Side-chain replacements in a minibinder against Clostridium immunity protein 48

The target was immunity protein 48 from Clostridium.

Target sequence: MKKDEFTIYSSKMSNDLFKILEIKFEETSEEERQIMAAFVFGMMNAYALDEKVEPPKVHGTMIGILINVFKYSEKQACEFAQTLINSTNKEYHPTMYTIIHRGMQGFYDYKETKEKELYDNLTYIIDTIVGKQ

Starting minibinder sequence: MKLTFEIINELIDLLESGEYKKAKEFLEEFARKSGKSESVIEELREMFKNGNYDFSKIMLVIVK

Predicted structure:
């Protein structure tokens, strides 16, 4: 199978979030990982709009990222990816909807190498949902 | 056998090109190599028999 630029770039964005936050994967809680994954899904949706990538490709890439970057089992990845898709409807999951939409803004900060803005955005939503450190 | 980016993308490519017979055979081979139960394989067959080619629904079945 040919290498795919959408998959490569999306995977890079996902891994780079850990670098930007200056944390290791093993230092994160399951809740923090879910927030980060939802944020990445938002980043991928913004990227897909820019590159005119169709929804099935976004969905499939997100499953792969959940498995390879976020270390979900295959079942958990497929189930959570469906939850993320459903959460693009605010009524389905208002909190996750908010995270996804912050991730969409996060894509442009990432693309433009605005690391402070991306750091501030992501840490704000993590702190808001998990509570103050 | 694991659900890699390559396997996911191949399935998407087959479905989007309308190659449903090939998509079904690809999924059956993956399911067998992954040790999925016969009920999973039969559910996939029933979906394709009924013209249900939706990627999202297929993925939810294959991981049962």
């Amino acid at each position: 199978m040919k290498k795919d630029e959408f998959t490569i770039y999306s995977s890079k964005m996902s891994n780079d979030l850990f670098k930007i936050l200056e944390i290791k994967f093993e230092e994160t809680s399951e809740e923090e990982r879910q927030i980060m994954a939802a944020f990445v899904f938002g980043m991928m949706n913004a990227y897909a709009l820019d590159e005119k990538v169709e929804p099935p490709k976004v969905h499939g890439t997100m499953i792969g990222i959940l498995i390879n970057v976020f270390k979900y089992s295959e079942k958990q990845a497929c189930e959570f990816a469906q939850t993320l898709i459903n959460s693009t409807n605010k009524e389905y999951h208002p909190t996750m909807y908010t995270i996804i939409h912050r991730g969409m803004q996060g894509f442009y900060d990432y693309k433009e190498t605005k690391e402070k803005e991306l750091y501030d955005n992501l840490t704000y939503i993590i702190d808001t949902i998990v509570g103050k450190q | 056998m694991k659900l890699t980016f390559e396997i996911i993308n191949e399935l998407i490519d087959l479905l989007e090109s309308g190659e449903y017979k090939k998509a079904k055979e690809f999924l059956e081979e993956f399911a067998r190599k992954s040790g999925k139960s016969e009920s999973v394989i039969e559910e996939l067959r029933e979906m394709f028999k009924n013209g249900n080619y939706d990627f999202s629904k297929i993925m939810l079945v294959i991981v049962k």

All structures and binding outcomes described here were computed predictions, and none was measured in an experiment.

The first candidate carried I8L and K36E. Against the parent sequence, initially the starting design, it was at a large disadvantage in predicted binding. Ile8, in the binder's first helix, had rested against target Gly60 and Ile63, whereas Leu8 reached only Ile63. Binder loop residue 36 lost its faint contact with target Glu74, and binder Ser56 lost a hydrogen bond to target His59. The new glutamate may have been repelled by Glu74, but the two replacements could not be judged separately.

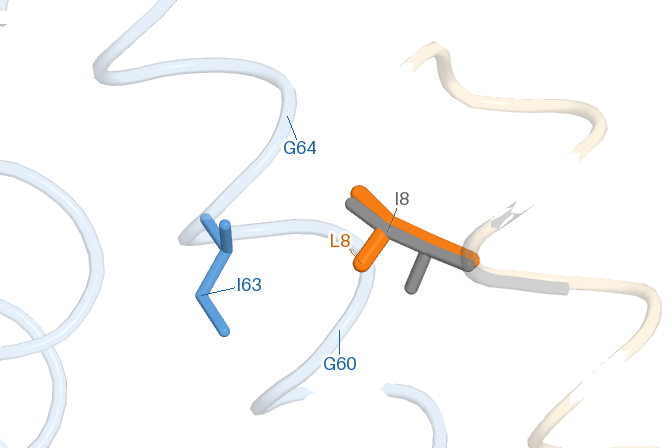
I8L beside target Gly60, Ile63 and Gly64, with the old side chain in gray, the new one in orange and target residues in blue. The close-ups each come from a single predicted structure, whose polar contacts are dashed; only those that persist from model to model count as bonds in the text.

The predicted affinity of the next candidate, E10M, came out about even with that of the parent sequence. Neither glutamate nor methionine at this first-helix position made lasting contact with the target, which probably explained the indifference. The replacement was not kept.

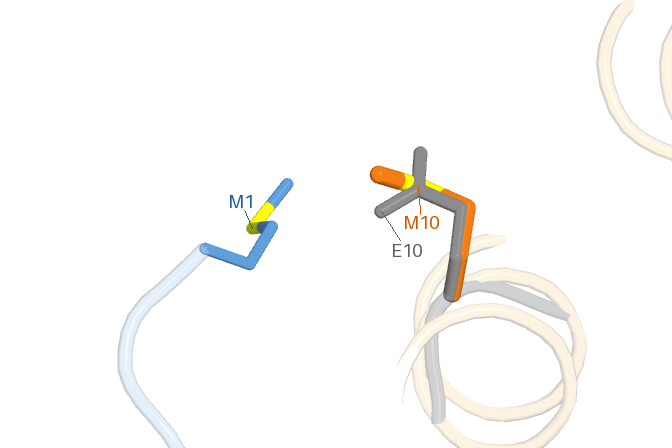
E10M, shown with target Met1.

By the model's reckoning, the candidate combining E6Y and F55L was a far weaker binder than the parent sequence. Binder residue 6 touched target Met1 either way. In the binder's fourth helix, Phe55 had covered target His59, Gly60 and Ile63, while Leu55 met Pro56 and His59. Losing the broad ring over Gly60 and Ile63 was a plausible cause, although E6Y may have contributed.

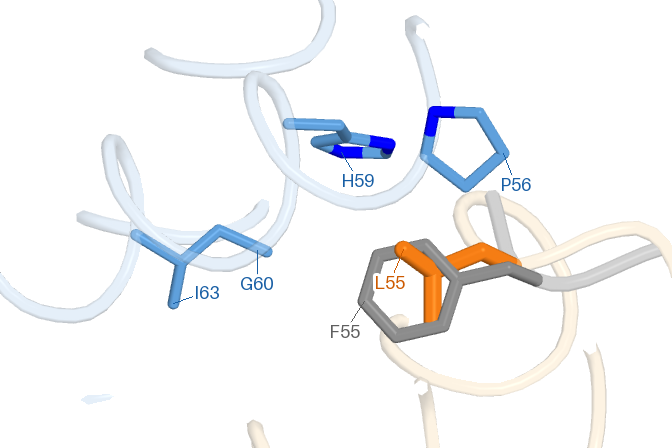
F55L among target Pro56, His59, Gly60 and Ile63.

With F5N, the modelled grip on the target was looser than before. Phe5, in the binder's first helix, had nestled among target Thr7, Thr61, Gly64, Ile65 and Asn68, and asparagine retained only Thr7. A hydrogen bond appeared between binder Asn9 and target Asp4, but apparently could not repay the lost aromatic packing.

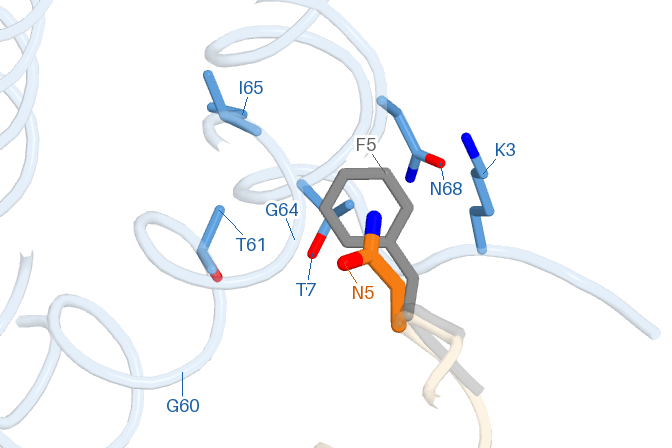
F5N with target Thr7, Thr61, Gly64, Ile65 and Asn68.

The V63F candidate underperformed the parent sequence in predicted binding. At this fourth-helix position, both side chains lay against target Glu74, Lys75 and Cys78, and binder Asn9 again gained a hydrogen bond to target Asp4. The larger ring found no new partners, but the contacts did not explain the decline.

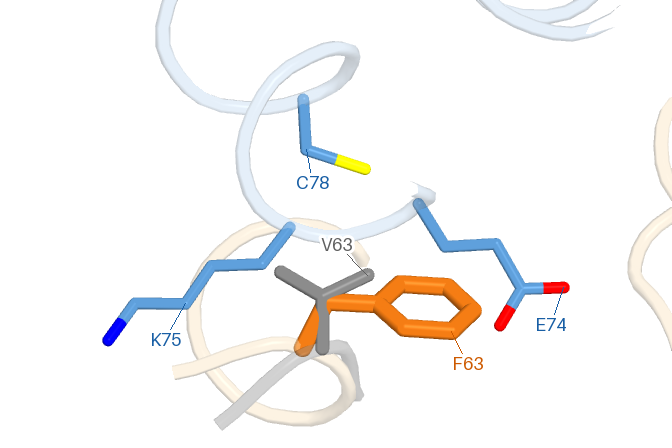
V63F next to target Glu74, Lys75 and Cys78.

When E16I and N52D were tried together against the parent sequence, the predicted advantage went to the candidate. Glu16, in the binder's first helix, had only grazed target Glu54 and Pro56, whereas Ile16 settled against Glu54. Exchanging a negative charge near another glutamate for nonpolar packing may have helped. Binder loop residue 52 had no stable target contact in either form, although an indirect effect remained possible. Both replacements entered the parent sequence.

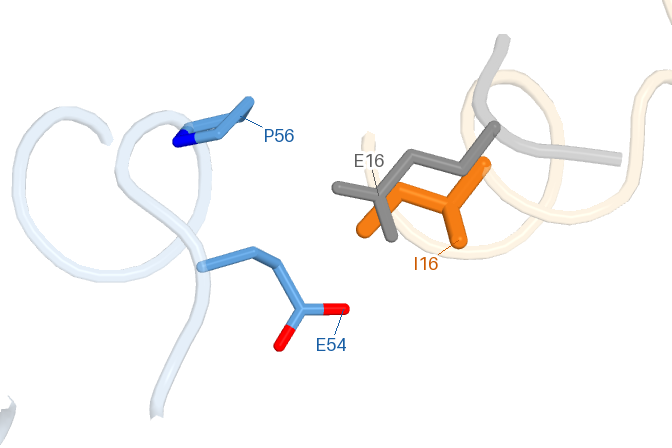
E16I beside target Glu54 and Pro56.

The computed affinity of the candidate with K2E and E6I came out far behind that of the new parent sequence. Binder loop residue 2 brushed target Glu74 before and after, and binder residue 6 held no steady contact in either design. Reversing a charge near Glu74 might have been unfavorable, but such sparse contacts left the size of the loss unexplained.

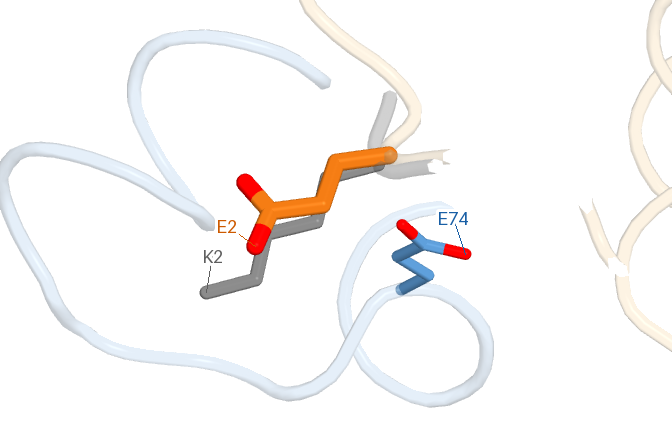
K2E, shown with target Glu74.

The model rated the candidate carrying F5Q and F55R a far weaker binder than the parent sequence. Binder Phe5 had contacted target Thr7, Gly64, Ile65 and Asn68, and binder Phe55 had covered target His59, Gly60 and Ile63. With both rings exchanged for polar side chains, the binder could not be placed reliably, so its new contacts were unknown.

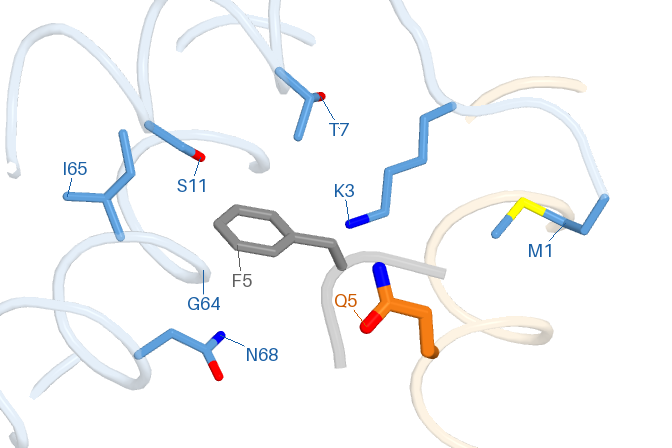
F5Q laid onto the earlier design's pose, near target Thr7, Gly64, Ile65 and Asn68.

After I12S, the predicted grip was tighter than before. Ile12, in the binder's first helix, had touched target Pro56 and Lys57, and serine kept only Pro56. Around it, binder Asp13 gained a salt bridge to target Lys57, and binder Ile16 reached target Pro56. Binder Ser56 switched its hydrogen bond from target His59 to Gln82, while binder Ile8 lost target Ile63. The smaller side chain may have made room for its neighbors to engage. I12S was carried forward.

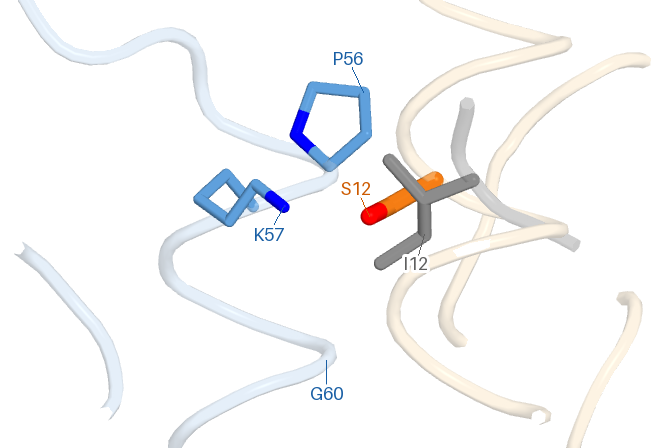
I12S with target Pro56, Lys57 and Gly60.

The pairing of K2A and F55W was predicted to underperform the updated parent sequence by a wide margin. Binder residue 2 stayed in marginal contact with target Glu74. Binder Trp55 retained target Pro56, Gly60 and Ile63 but lost His59. The bulkier ring may have fitted poorly, though removal of the lysine could also have mattered.

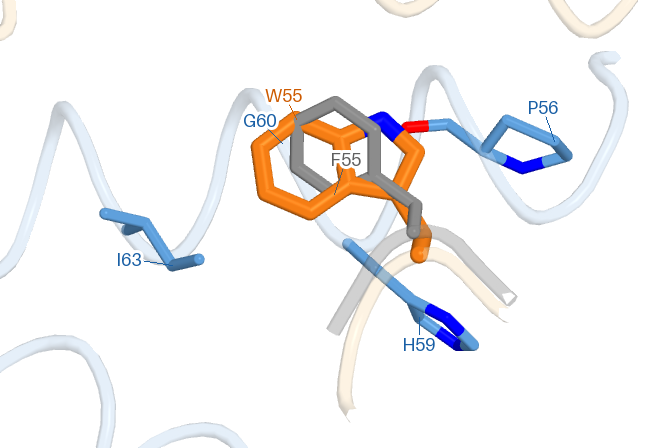
F55W among target Pro56, His59, Gly60 and Ile63.

Between S12N and the parent sequence, the modelled advantage lay heavily with the parent. Where binder Ser12 had leaned on target Pro56, asparagine formed hydrogen bonds to the backbone of target Pro56 and Lys57. Binder Ile8 regained target Ile63, but binder Asn9 lost a hydrogen bond to target Thr7, and binder Asp13 lost its salt bridge. The new bonds seemingly came at the expense of a better arrangement nearby.

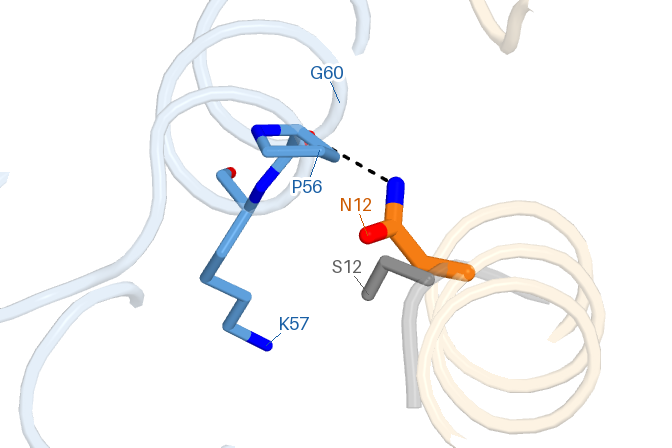
S12N beside target Pro56, Lys57 and Gly60.

The expected affinity of S12W came out far behind that of the parent sequence. Binder Ser12 had fitted against target Pro56, but the tryptophan candidate yielded no trustworthy binding arrangement. Taken with isoleucine and asparagine, this suggested that the position was best served by a small side chain.

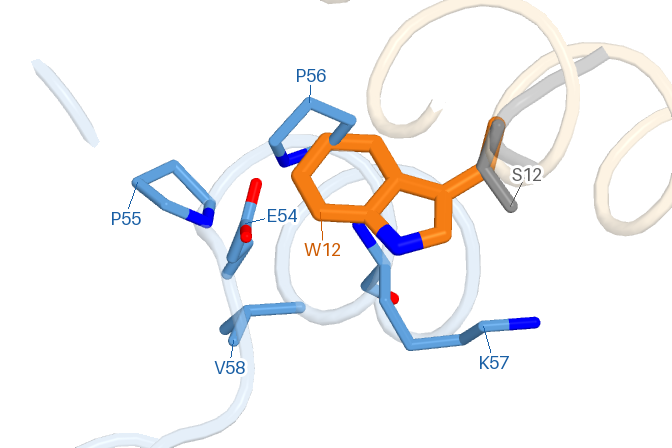
S12W superimposed on the earlier design's pose, with target Glu54 through Val58.

By the model's estimate, L3V was about as good a binder as the parent sequence. This binder loop residue kept its packing and backbone hydrogen bond with target Glu74, and valine added target Ile67. Binder Ser12 gained contact with target Lys57, while binder Phe55 and Met59 lost target His59 and Cys78, respectively. Gains and losses may have cancelled, and a backbone bond need not depend on the side chain. Leu3 stayed.

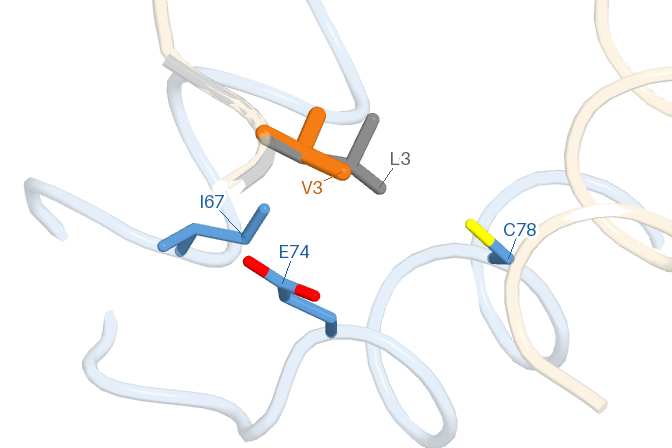
L3V near target Ile67, Glu74 and Cys78.

With F5Y and I16K together, the computed grip was far looser than before. Binder Tyr5 formed a hydrogen bond to the backbone of target Gly64 but gave up target Ile65. Binder Lys16 traded packing against target Glu54 and Pro56 for a salt bridge to Glu54. Binder Ile8 and Ser56 recovered target Ile63 and His59, while binder Asn9, Ser12 and Asp13 lost their respective links to target Thr7, Pro56 and Lys57. The added polar bonds apparently failed to offset the disruption along the first helix, though neither replacement could be singled out.

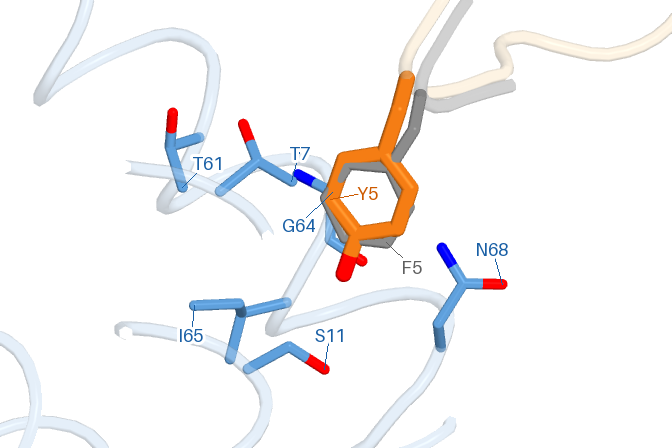
F5Y with target Thr7, Gly64, Ile65 and Asn68.

F55H fell short of the parent sequence in predicted binding. Binder Phe55 had spanned target Pro56, His59, Gly60 and Ile63, whereas histidine held only Pro56. Although binder Ser12 gained a hydrogen bond to that proline's backbone, the smaller, more polar ring seemed a poor cover for this largely nonpolar patch.

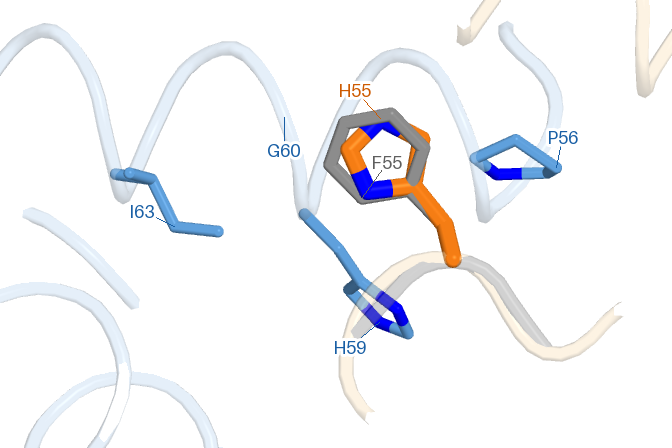
F55H among target Pro56, His59, Gly60 and Ile63.

For I16K alone versus the parent sequence, the prediction strongly favored the parent. Binder Ile16 had rested on target Glu54 and Pro56, and with lysine there the complex could not be modelled with confidence. Nonpolar packing thus appeared more useful here than a charge opposite to that of Glu54.

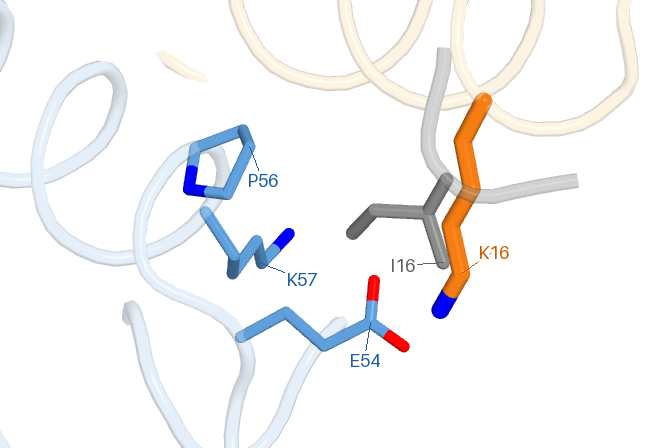
I16K laid onto the earlier design's pose, beside target Glu54, Pro56 and Lys57.

The predicted affinity of I8L alone came out ahead of that of the parent sequence. Binder Ile8 had by now touched only target Gly60, while leucine reached both Gly60 and Ile63, perhaps because it branches farther from the backbone. I8L was kept. Its poor showing in the first candidate could have reflected either K36E or the different surrounding sequence, a reason to retest paired replacements singly.

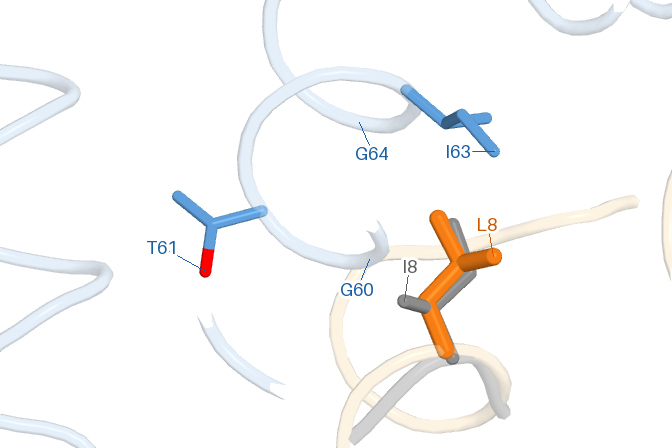
I8L with target Gly60, Thr61, Ile63 and Gly64.

The best design overall combined I8L, I12S, E16I and N52D. It was predicted to bind far better than the starting design, with a confidently modelled interface.

Final sequence: MKLTFEILNELSDLLISGEYKKAKEFLEEFARKSGKSESVIEELREMFKNGDYDFSKIMLVIVK

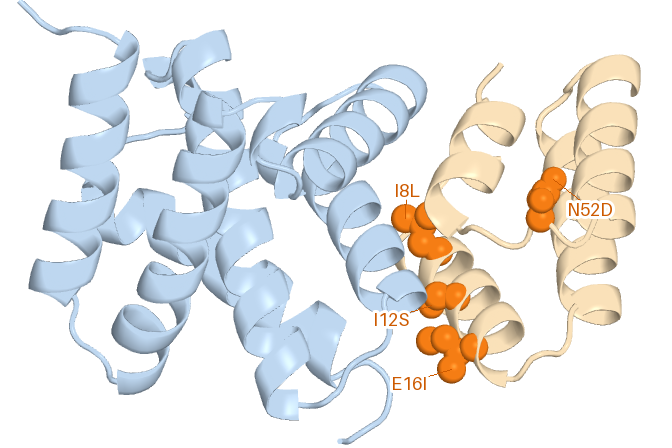
The whole final complex, with the target in pale blue, the binder in pale orange and side chains that differ from the start as orange spheres.

The predictions favored a binder with phenylalanine at positions 5 and 55, the first over target Gly64 and Ile65 and the second across target Pro56, His59, Gly60 and Ile63. Along the binder's first helix, they favored leucine at 8 in the final setting, a small serine at 12 and nonpolar isoleucine at 16, accompanied by bonds from Asn9 to target Thr7 and from Asp13 to target Lys57. Binder position 3 accepted leucine or valine beside target Glu74. Binder Met59, Leu60 and Val63 gathered around target Cys78, and binder Ser56 bonded to target Gln82, although of these only position 63 was varied.

The predictions disfavored asparagine at binder position 5, histidine at 55, larger side chains at 12, lysine at 16 and phenylalanine at 63. Other changes to the two phenylalanines, and removal of binder Lys2 or Lys36, fared poorly but were tested only in pairs. Overall, they favored well-fitted nonpolar packing over new polar bonds that displaced existing contacts.